# Side-chain changes in a minibinder against a Bacillaceae response regulator receiver domain

The target is a response regulator receiver domain-containing protein from Bacillaceae.

Target sequence: MNSLTVALIEDEPSHATLMDYHLKQIGVTVHLYTSGQAYLQEMDTFSNQLVIISDQIYAEQITDFVSELEKRSSVPMLIMTTGRQERVQTTTITIEYLHKPFSIHKFRQSVSAFLDDTLITI

Starting binder sequence: SEEEEEEEELSEGELAYMGAYIRILNRKLMKLVKKLKKKGKYSPEDEKEIDKLLEQLYRAKQYFFSN

The two are predicted to dock like this:
């Protein structure tokens, strides 16, 4: 039934709640984190098929997060970005960008399109 | 000392207004999402309202934080 998991990293409660709702409507299991550091601390306990992260996490730089993550994982990322930060450099992680502001429809479409490439129906 | 009260007042007042505005928008979004979770339905009107709130939040936060 529910075979895919997504990590959602977002520190704005209203956005996190909204995105969590829509991810669950798509049919994935969601692990919610309020910081990249919280994700890095727990990531070894399970596998995610996608990491969705905001580039506006308080007191965190997305480039630092990706640098740390790629030492330990090749999980794909969807970065919700304002377009103000430099594109992240990596050789081991596939990164897609979803530019703010985005509609709920575009959010669902972006996630679904990614998961269709990797989705395994059980 | 230099008195730039008019500029400081406008800047202080503008920051206070934008902060309160952002908090109001976040509260509205949270209320709407909680309502959607309870009723289990997602109307076109709800989608439009959510999208507008997201855009308003984006613009307000860009202005408030200056980058």
């Amino acid at each position: 039934m529910n075979s895919l998991t997504v990590a959602l990293i977002e520190d704005e409660p209203s956005h996190a709640t909204l995105m969590d709702y829509h991810l669950k409507q798509i049919g994935v299991t969601v692990h919610l984190y309020t910081s990249g550091q919280a994700y890095l601390q727990e990531m070894d306990t399970f596998s995610n098929q996608l990491v969705i992260i905001s580039d506006q996490i308080y007191a965190e730089q997305i480039t630092d997060f990706v640098s740390e993550l790629e030492k330990r994982s090749s999980v794909p990322m969807l970065i919700m970005t304002t377009g103000r930060q430099e594109r992240v450099q990596t050789t081991t992680i596939t990164i897609e960008y979803l530019h703010k502001p985005f509609s709920i429809h575009k959010f669902r479409q972006s996630v679904s399109a990614f998961l269709d490439d990797t989705l395994i129906t059980i | 000392s230099e008195e730039e009260e008019e500029e400081e007042e406008l800047s202080e007042g503008e920051l206070a207004y934008m902060g309160a505005y952002i908090r109001i928008l976040n509260r509205k979004l949270m209320k709407l999402v909680k309502k959607l979770k309870k009723k289990g339905k997602y109307s076109p009107e709800d989608e439009k309202e959510i999208d507008k709130l997201l855009e308003q939040l984006y613009r307000a936060k860009q202005y408030f934080f200056s980058n």

All structures and changes in binding described here are computational predictions, and none has been checked by experiment.

## 1. Tyr58Trp

Tyr58Trp, in the binder's second helix, is predicted to stabilize the complex. The tyrosine rests against target Thr82, Lys100 and Pro101. Tryptophan keeps the last two and exchanges Thr82 for His15 and Phe102, while binder Leu54 loses contact with target Ile104. The larger indole probably covers more of this partly aromatic surface. This variant becomes the baseline, the design on which subsequent changes are made.

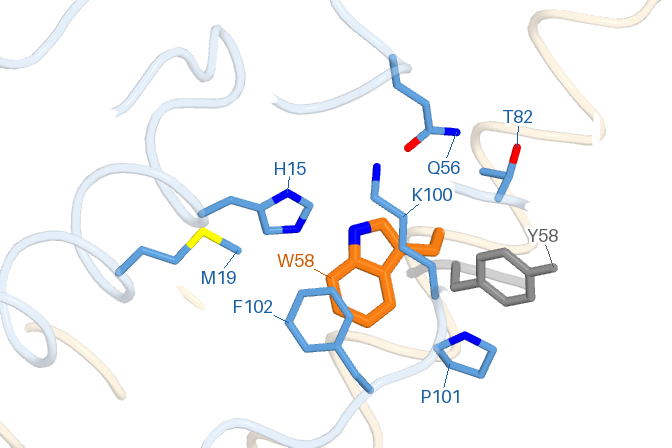
Tyr58Trp beside target His15, Lys100, Pro101 and Phe102, with the old side chain gray, the new one orange and target residues blue. Here and below, any dashes link polar atoms that lie close in one sampled model; only those that persist from model to model count as bonds in the text.

## 2. Asn26Ile and Lys61Ser

Combining Asn26Ile with Lys61Ser gives a far poorer predicted binder, and the baseline stands. Asn26, in the first helix, hydrogen-bonds to target Glu12 and Ser14, while Lys61, in the second, forms a salt bridge with Glu12. The variant cannot be placed reliably on the target. Isoleucine has no polar side-chain group and serine is short and uncharged, so either change could leave Glu12 short of a partner.

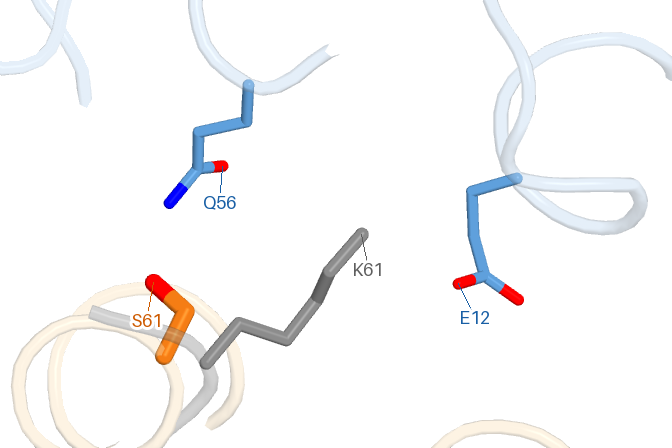
Lys61Ser near target Glu12 and Gln56, with the variant laid onto the earlier design's pose.

## 3. Asn26Arg and Glu55Met

Asn26Arg and Glu55Met together are predicted to destabilize the complex severely, and neither is kept. No dependable binding arrangement emerges. Arginine could in principle pair with target Glu12, but may be too long to reproduce the asparagine's hydrogen bonds. Replacing Glu55, which lies against target Pro101, could also contribute.

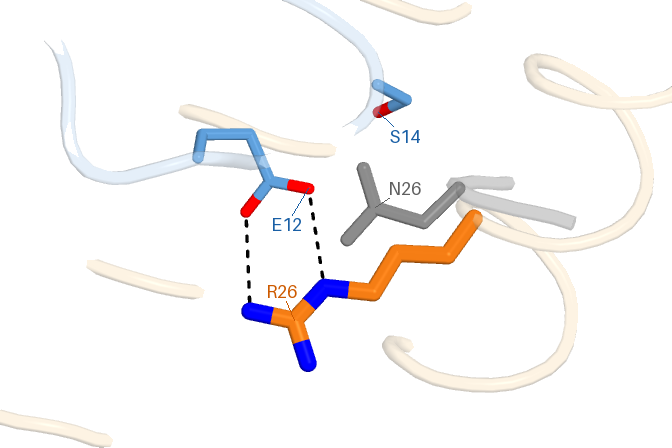
Asn26Arg beside target Glu12 and Ser14.

## 4. Met30Arg and Gly40His

With Met30Arg and Gly40His, the design is a much poorer predicted binder, so both are discarded. In the baseline, Met30 covers Pro13, Ser14 and Thr17 on a target helix, whereas the loop residue Gly40 only grazes target Tyr21. The variant's position is uncertain. A charge may suit that uncharged patch badly, or histidine may disturb a loop that relies on glycine's flexibility.

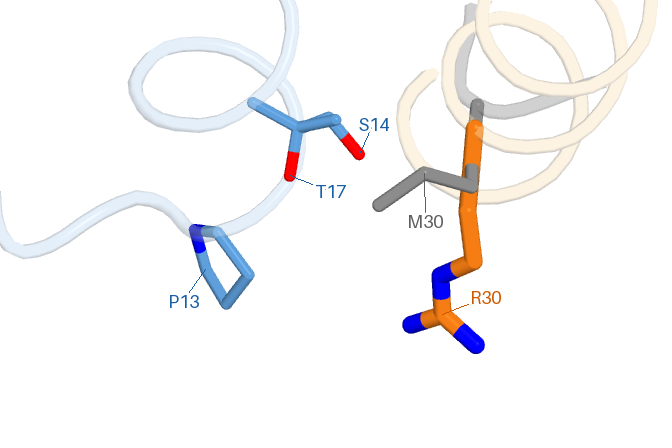
Met30Arg beside target Pro13, Ser14 and Thr17.

## 5. Leu54Ser and Arg59Gln

Leu54Ser with Arg59Gln is predicted to destabilize the complex greatly, leaving the baseline in place. Leu54 sits against target His15 and Leu18, while Arg59 has no persistent partner. No reliable geometry is found for the variant. The likelier cause is serine, too small and polar to replace leucine's hydrophobic surface, although the pair does not separate the effects.

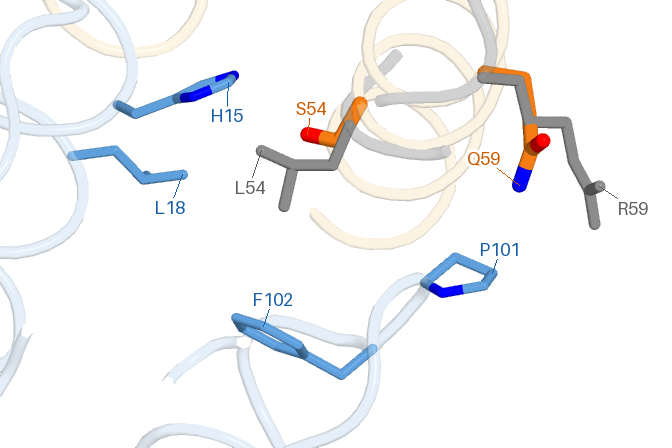
Leu54Ser and Arg59Gln near target His15, Leu18, Pro101 and Phe102, with the variant laid onto the earlier design's pose.

## 6. Glu9Arg and Leu57Ile

Glu9Arg and Leu57Ile yield a better predicted binder, which becomes the baseline. Leu57, in the second helix, only brushes target His15, but isoleucine settles against both His15 and Glu12. Branching nearer the backbone may put its bulk where the target can meet it. Binder residue 9 stays clear of the target, though an indirect effect of its charge reversal remains possible.

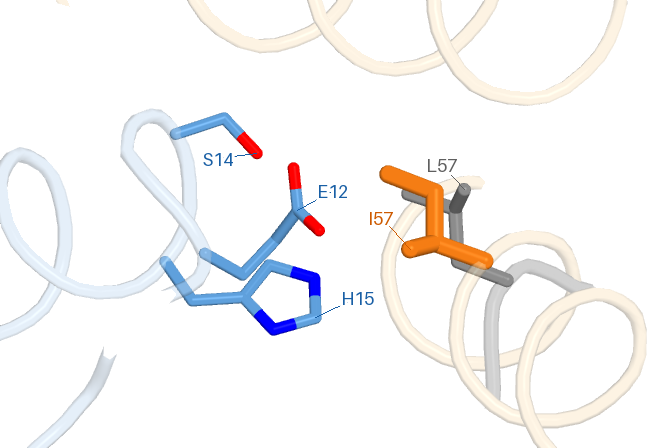
Leu57Ile beside target Glu12, Ser14 and His15.

## 7. Glu3Asp and Gln62Ile

The pair Glu3Asp and Gln62Ile is predicted to stabilize the complex and is carried forward. Gln62 makes glancing contact with target Gln56 and Thr82, whereas isoleucine sits firmly on Thr82, whose methyl group offers a plausible nonpolar partner. Binder Asn26 loses some packing against target Ser14. Residue 3 has no lasting target contact in either form, which points to Ile62 without isolating it.

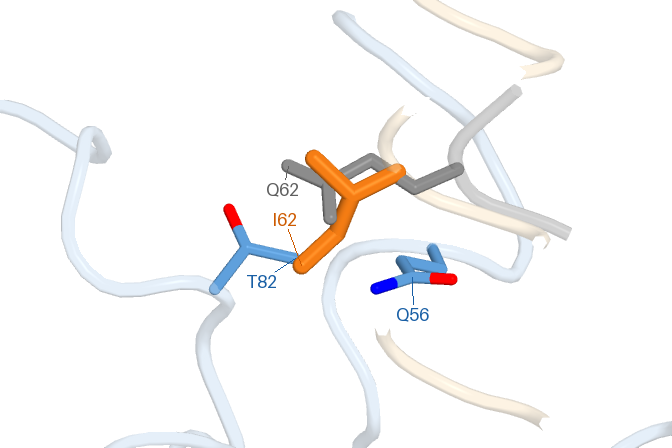
Gln62Ile beside target Gln56 and Thr82.

## 8. Tyr42Trp and Leu54Pro

Introducing Tyr42Trp and Leu54Pro produces a far poorer predicted binder, and the baseline is retained. Tyr42, in the binder's connecting loop, lies on target Tyr21 and His22. Leu54 by now touches target Ile104 again, alongside His15 and Leu18. The variant has no trustworthy placement. Proline both removes leucine's bulk and breaks a helical backbone hydrogen bond, which could mask any effect of the tryptophan.

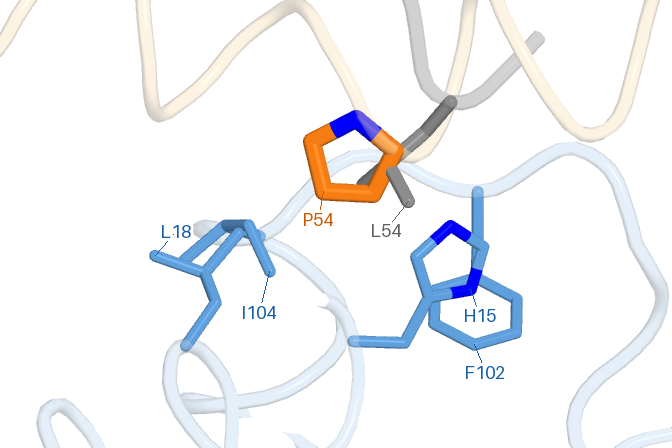
Leu54Pro beside target His15, Leu18, Phe102 and Ile104.

## 9. Tyr42Arg and Glu47Tyr

Tyr42Arg with Glu47Tyr is predicted to destabilize the complex and is set aside. Arg42 keeps neither of the tyrosine's contacts with target Tyr21 and His22. Tyr47, in the second helix, reaches His22 where glutamate had no stable contact. A ring offered from this new position apparently fails to compensate for the one removed from the loop.

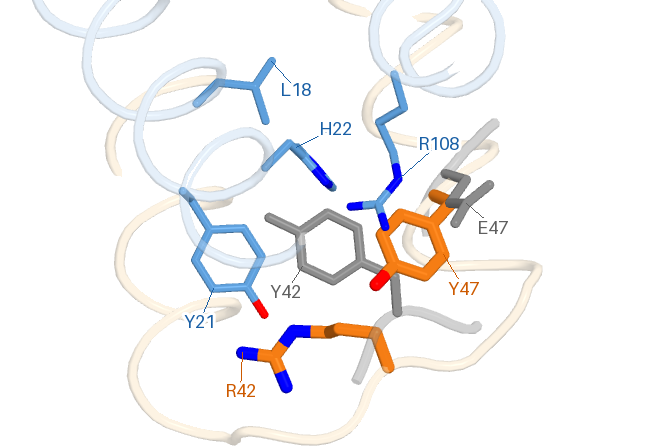
Tyr42Arg and Glu47Tyr near target Leu18, Tyr21 and His22.

## 10. Asn26Asp and Leu54Gln

Asn26Asp and Leu54Gln make a much poorer predicted binder, so the baseline is unchanged. Asn26 at this stage hydrogen-bonds to target Glu12, Ser14 and His15, but the variant's contacts cannot be assigned with confidence. Aspartate would remove a hydrogen-bond donor and put a negative charge beside Glu12. Glutamine would press a polar amide against target Leu18 and Ile104. Either could explain the result.

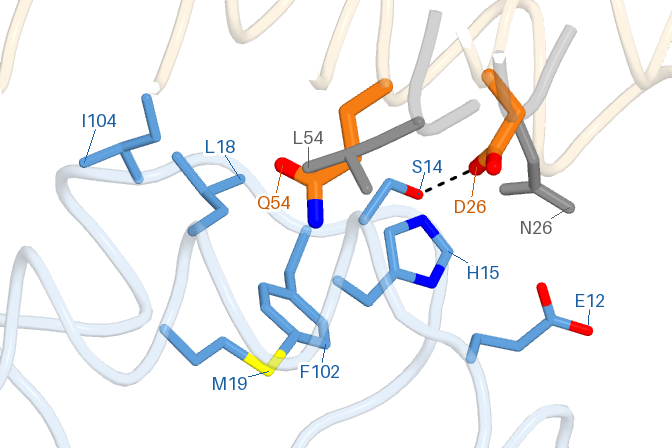
Asn26Asp and Leu54Gln near target Glu12, Ser14, His15, Leu18 and Ile104.

## 11. Val33Ala and Phe65Asp

Val33Ala and Phe65Asp are together predicted to stabilize the complex, and both enter the baseline. Ala33 preserves valine's contacts with target Thr17 and Leu18, and binder Leu36 gains one with target His22. Smaller and more favorable to a helix, alanine may let the first helix sit closer. Asp65 lightly touches target Gln56, replacing a phenylalanine with no regular target partner. Their separate contributions are unknown.

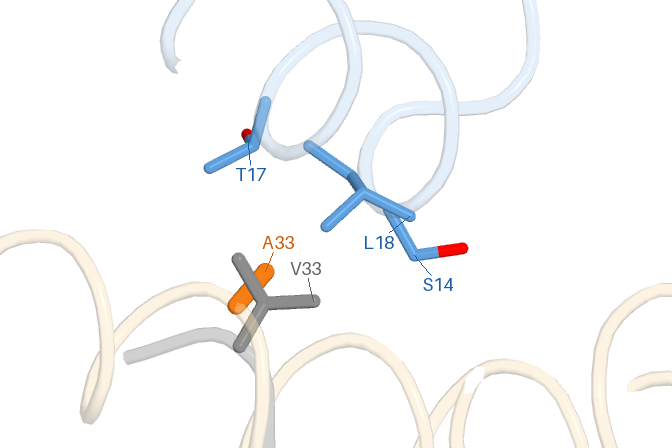
Val33Ala beside target Ser14, Thr17 and Leu18.

## 12. Leu54Thr

On its own, Leu54Thr is predicted to destabilize the complex sharply, and it is rejected. Threonine holds none of leucine's contacts with target His15, Leu18 and Ile104. Binder Leu29 and Ile50 pick up His15 and Ile104, respectively, and Asp65 hydrogen-bonds to target Gln56, but Leu36 and Ile62 lose target His22 and Arg84. This isolated change suggests that position 54 needs a sizeable nonpolar side chain, consistent with the serine, proline and glutamine variants.

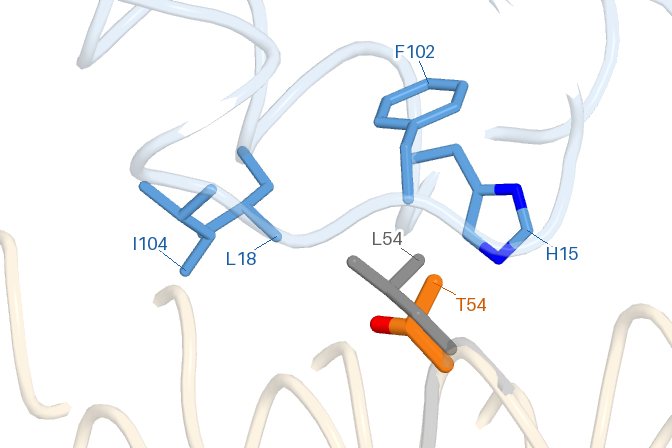
Leu54Thr beside target His15, Leu18, Phe102 and Ile104.

## 13. Leu36Ile

Leu36Ile leaves predicted binding about the same and is not adopted. Isoleucine keeps target Tyr21 but loses His22. Binder Ile50 gains target Ile104, Ala33 loses target Thr17, and hydrogen bonds from the Gly40 backbone to Tyr21 and from Tyr42 to His22 disappear. This end of the interface seems to tolerate some rearrangement.

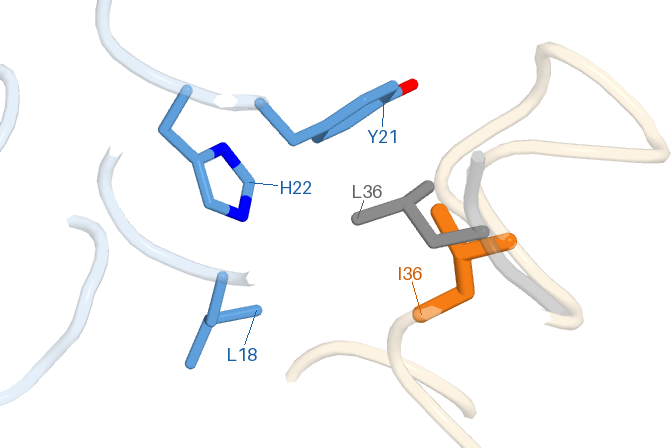
Leu36Ile beside target Leu18, Tyr21 and His22.

## 14. Glu2Asn, Met18Leu, Lys41His and Ile50Thr

Glu2Asn, Met18Leu, Lys41His and Ile50Thr jointly give a better predicted binder, which replaces the baseline. Thr50 touches target Ile104 as well as the target Leu18 that isoleucine already met, and binder Lys37 gains a salt bridge with target Asp20. Binder residues 2 and 18 remain off the interface, and residue 41 still only skims target Tyr21. The Leu36 contact with target His22 and the Gly40 and Tyr42 hydrogen bonds are lost. These mixed shifts do not single out a cause.

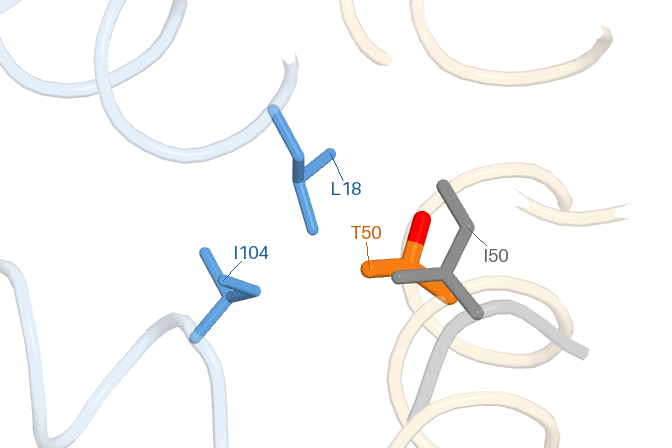
Ile50Thr beside target Leu18 and Ile104.

## 15. Lys37Val and Ser66Gly

Lys37Val with Ser66Gly has little effect on predicted stability, and the baseline stays. Val37 retains target Tyr21 but gives up Thr17 and the Asp20 salt bridge, while binder Trp58 gains target Met19. Residue 66 stays in marginal contact with target Arg84. The salt bridge thus appears dispensable, perhaps because water competes for both charges.

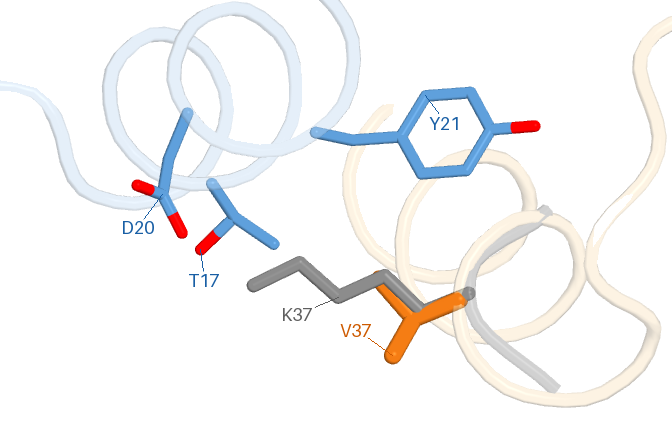
Lys37Val beside target Thr17, Asp20 and Tyr21.

## 16. Asn26His and Trp58Asn

The design carrying Asn26His and Trp58Asn is a poorer predicted binder and is dropped. His26 still touches target Glu12 and hydrogen-bonds to Ser14, but loses the bonds to Glu12 and His15. Asn58 retains only Lys100 of the tryptophan's partners. Binder Arg59 and Ile62 also lose target Pro101 and Thr82, although Leu29 gains His15. Thinner hydrogen bonding and the missing aromatic surface may both contribute.

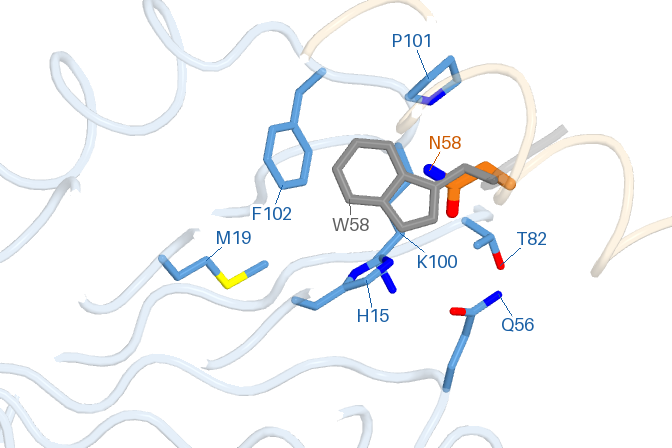
Trp58Asn near target His15, Lys100, Pro101 and Phe102.

## 17. Glu6Ala

Glu6Ala is predicted to leave the complex about as stable as before, and it is not retained. Neither side chain engages the target from this position in the binder's acidic N-terminal stretch, so little effect is expected.

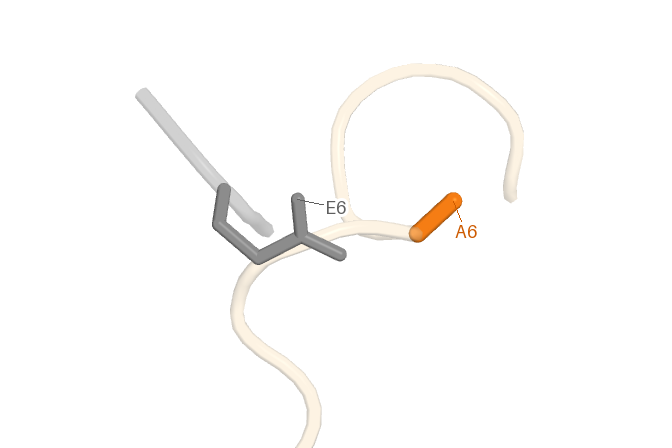
Glu6Ala, with the old binder laid onto the new pose and no target residue near enough to draw.

## The resulting design

The best design is the baseline from trial 14, a far better predicted binder than the starting sequence, with a confidently modelled interface. It carries Tyr58Trp, Glu9Arg, Leu57Ile, Glu3Asp, Gln62Ile, Val33Ala, Phe65Asp, Glu2Asn, Met18Leu, Lys41His and Ile50Thr.

Final binder sequence: SNDEEEEERLSEGELAYLGAYIRILNRKLMKLAKKLKKKGHYSPEDEKETDKLLEQIWRAKIYFDSN

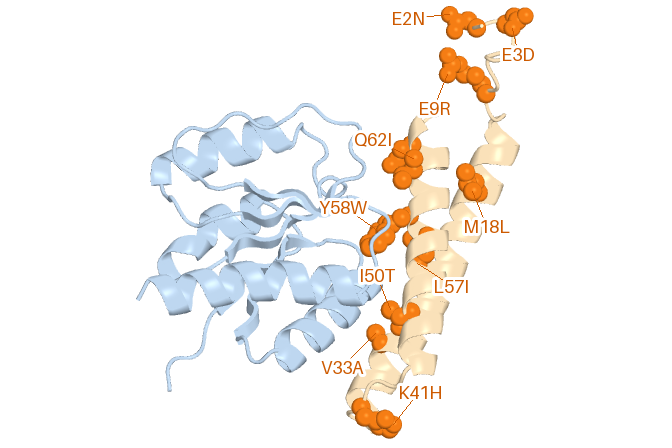
The final complex, with the target pale blue, the binder pale orange and side chains that differ from the start shown as orange spheres.

## What the target asks of a binder

The predictions favor leucine at binder position 54, against target His15, Leu18 and Ile104, and a large aromatic at 58, against target His15, Lys100, Pro101 and Phe102. These preferences are the best supported, since single changes test both. Nearby, binder Asp51 hydrogen-bonds to the backbone of target Ile104 in both the starting and final designs, but is never varied.

Paired changes suggest keeping the neutral amide of binder Asn26 for target Glu12, Ser14 and His15, Met30 over target Pro13, Ser14 and Thr17, and the Tyr42 ring against target Tyr21 and His22. The favored designs also have isoleucine at 57 and 62 and small side chains at 33 and 50, though none of these is tested alone. Positions 6, 36, 37 and 66 tolerate the replacements tried.

The predictions argue most strongly against polar residues or proline at 54. More tentatively, they disfavor replacing Asn26, shrinking Trp58, or putting arginine at 30 or 42.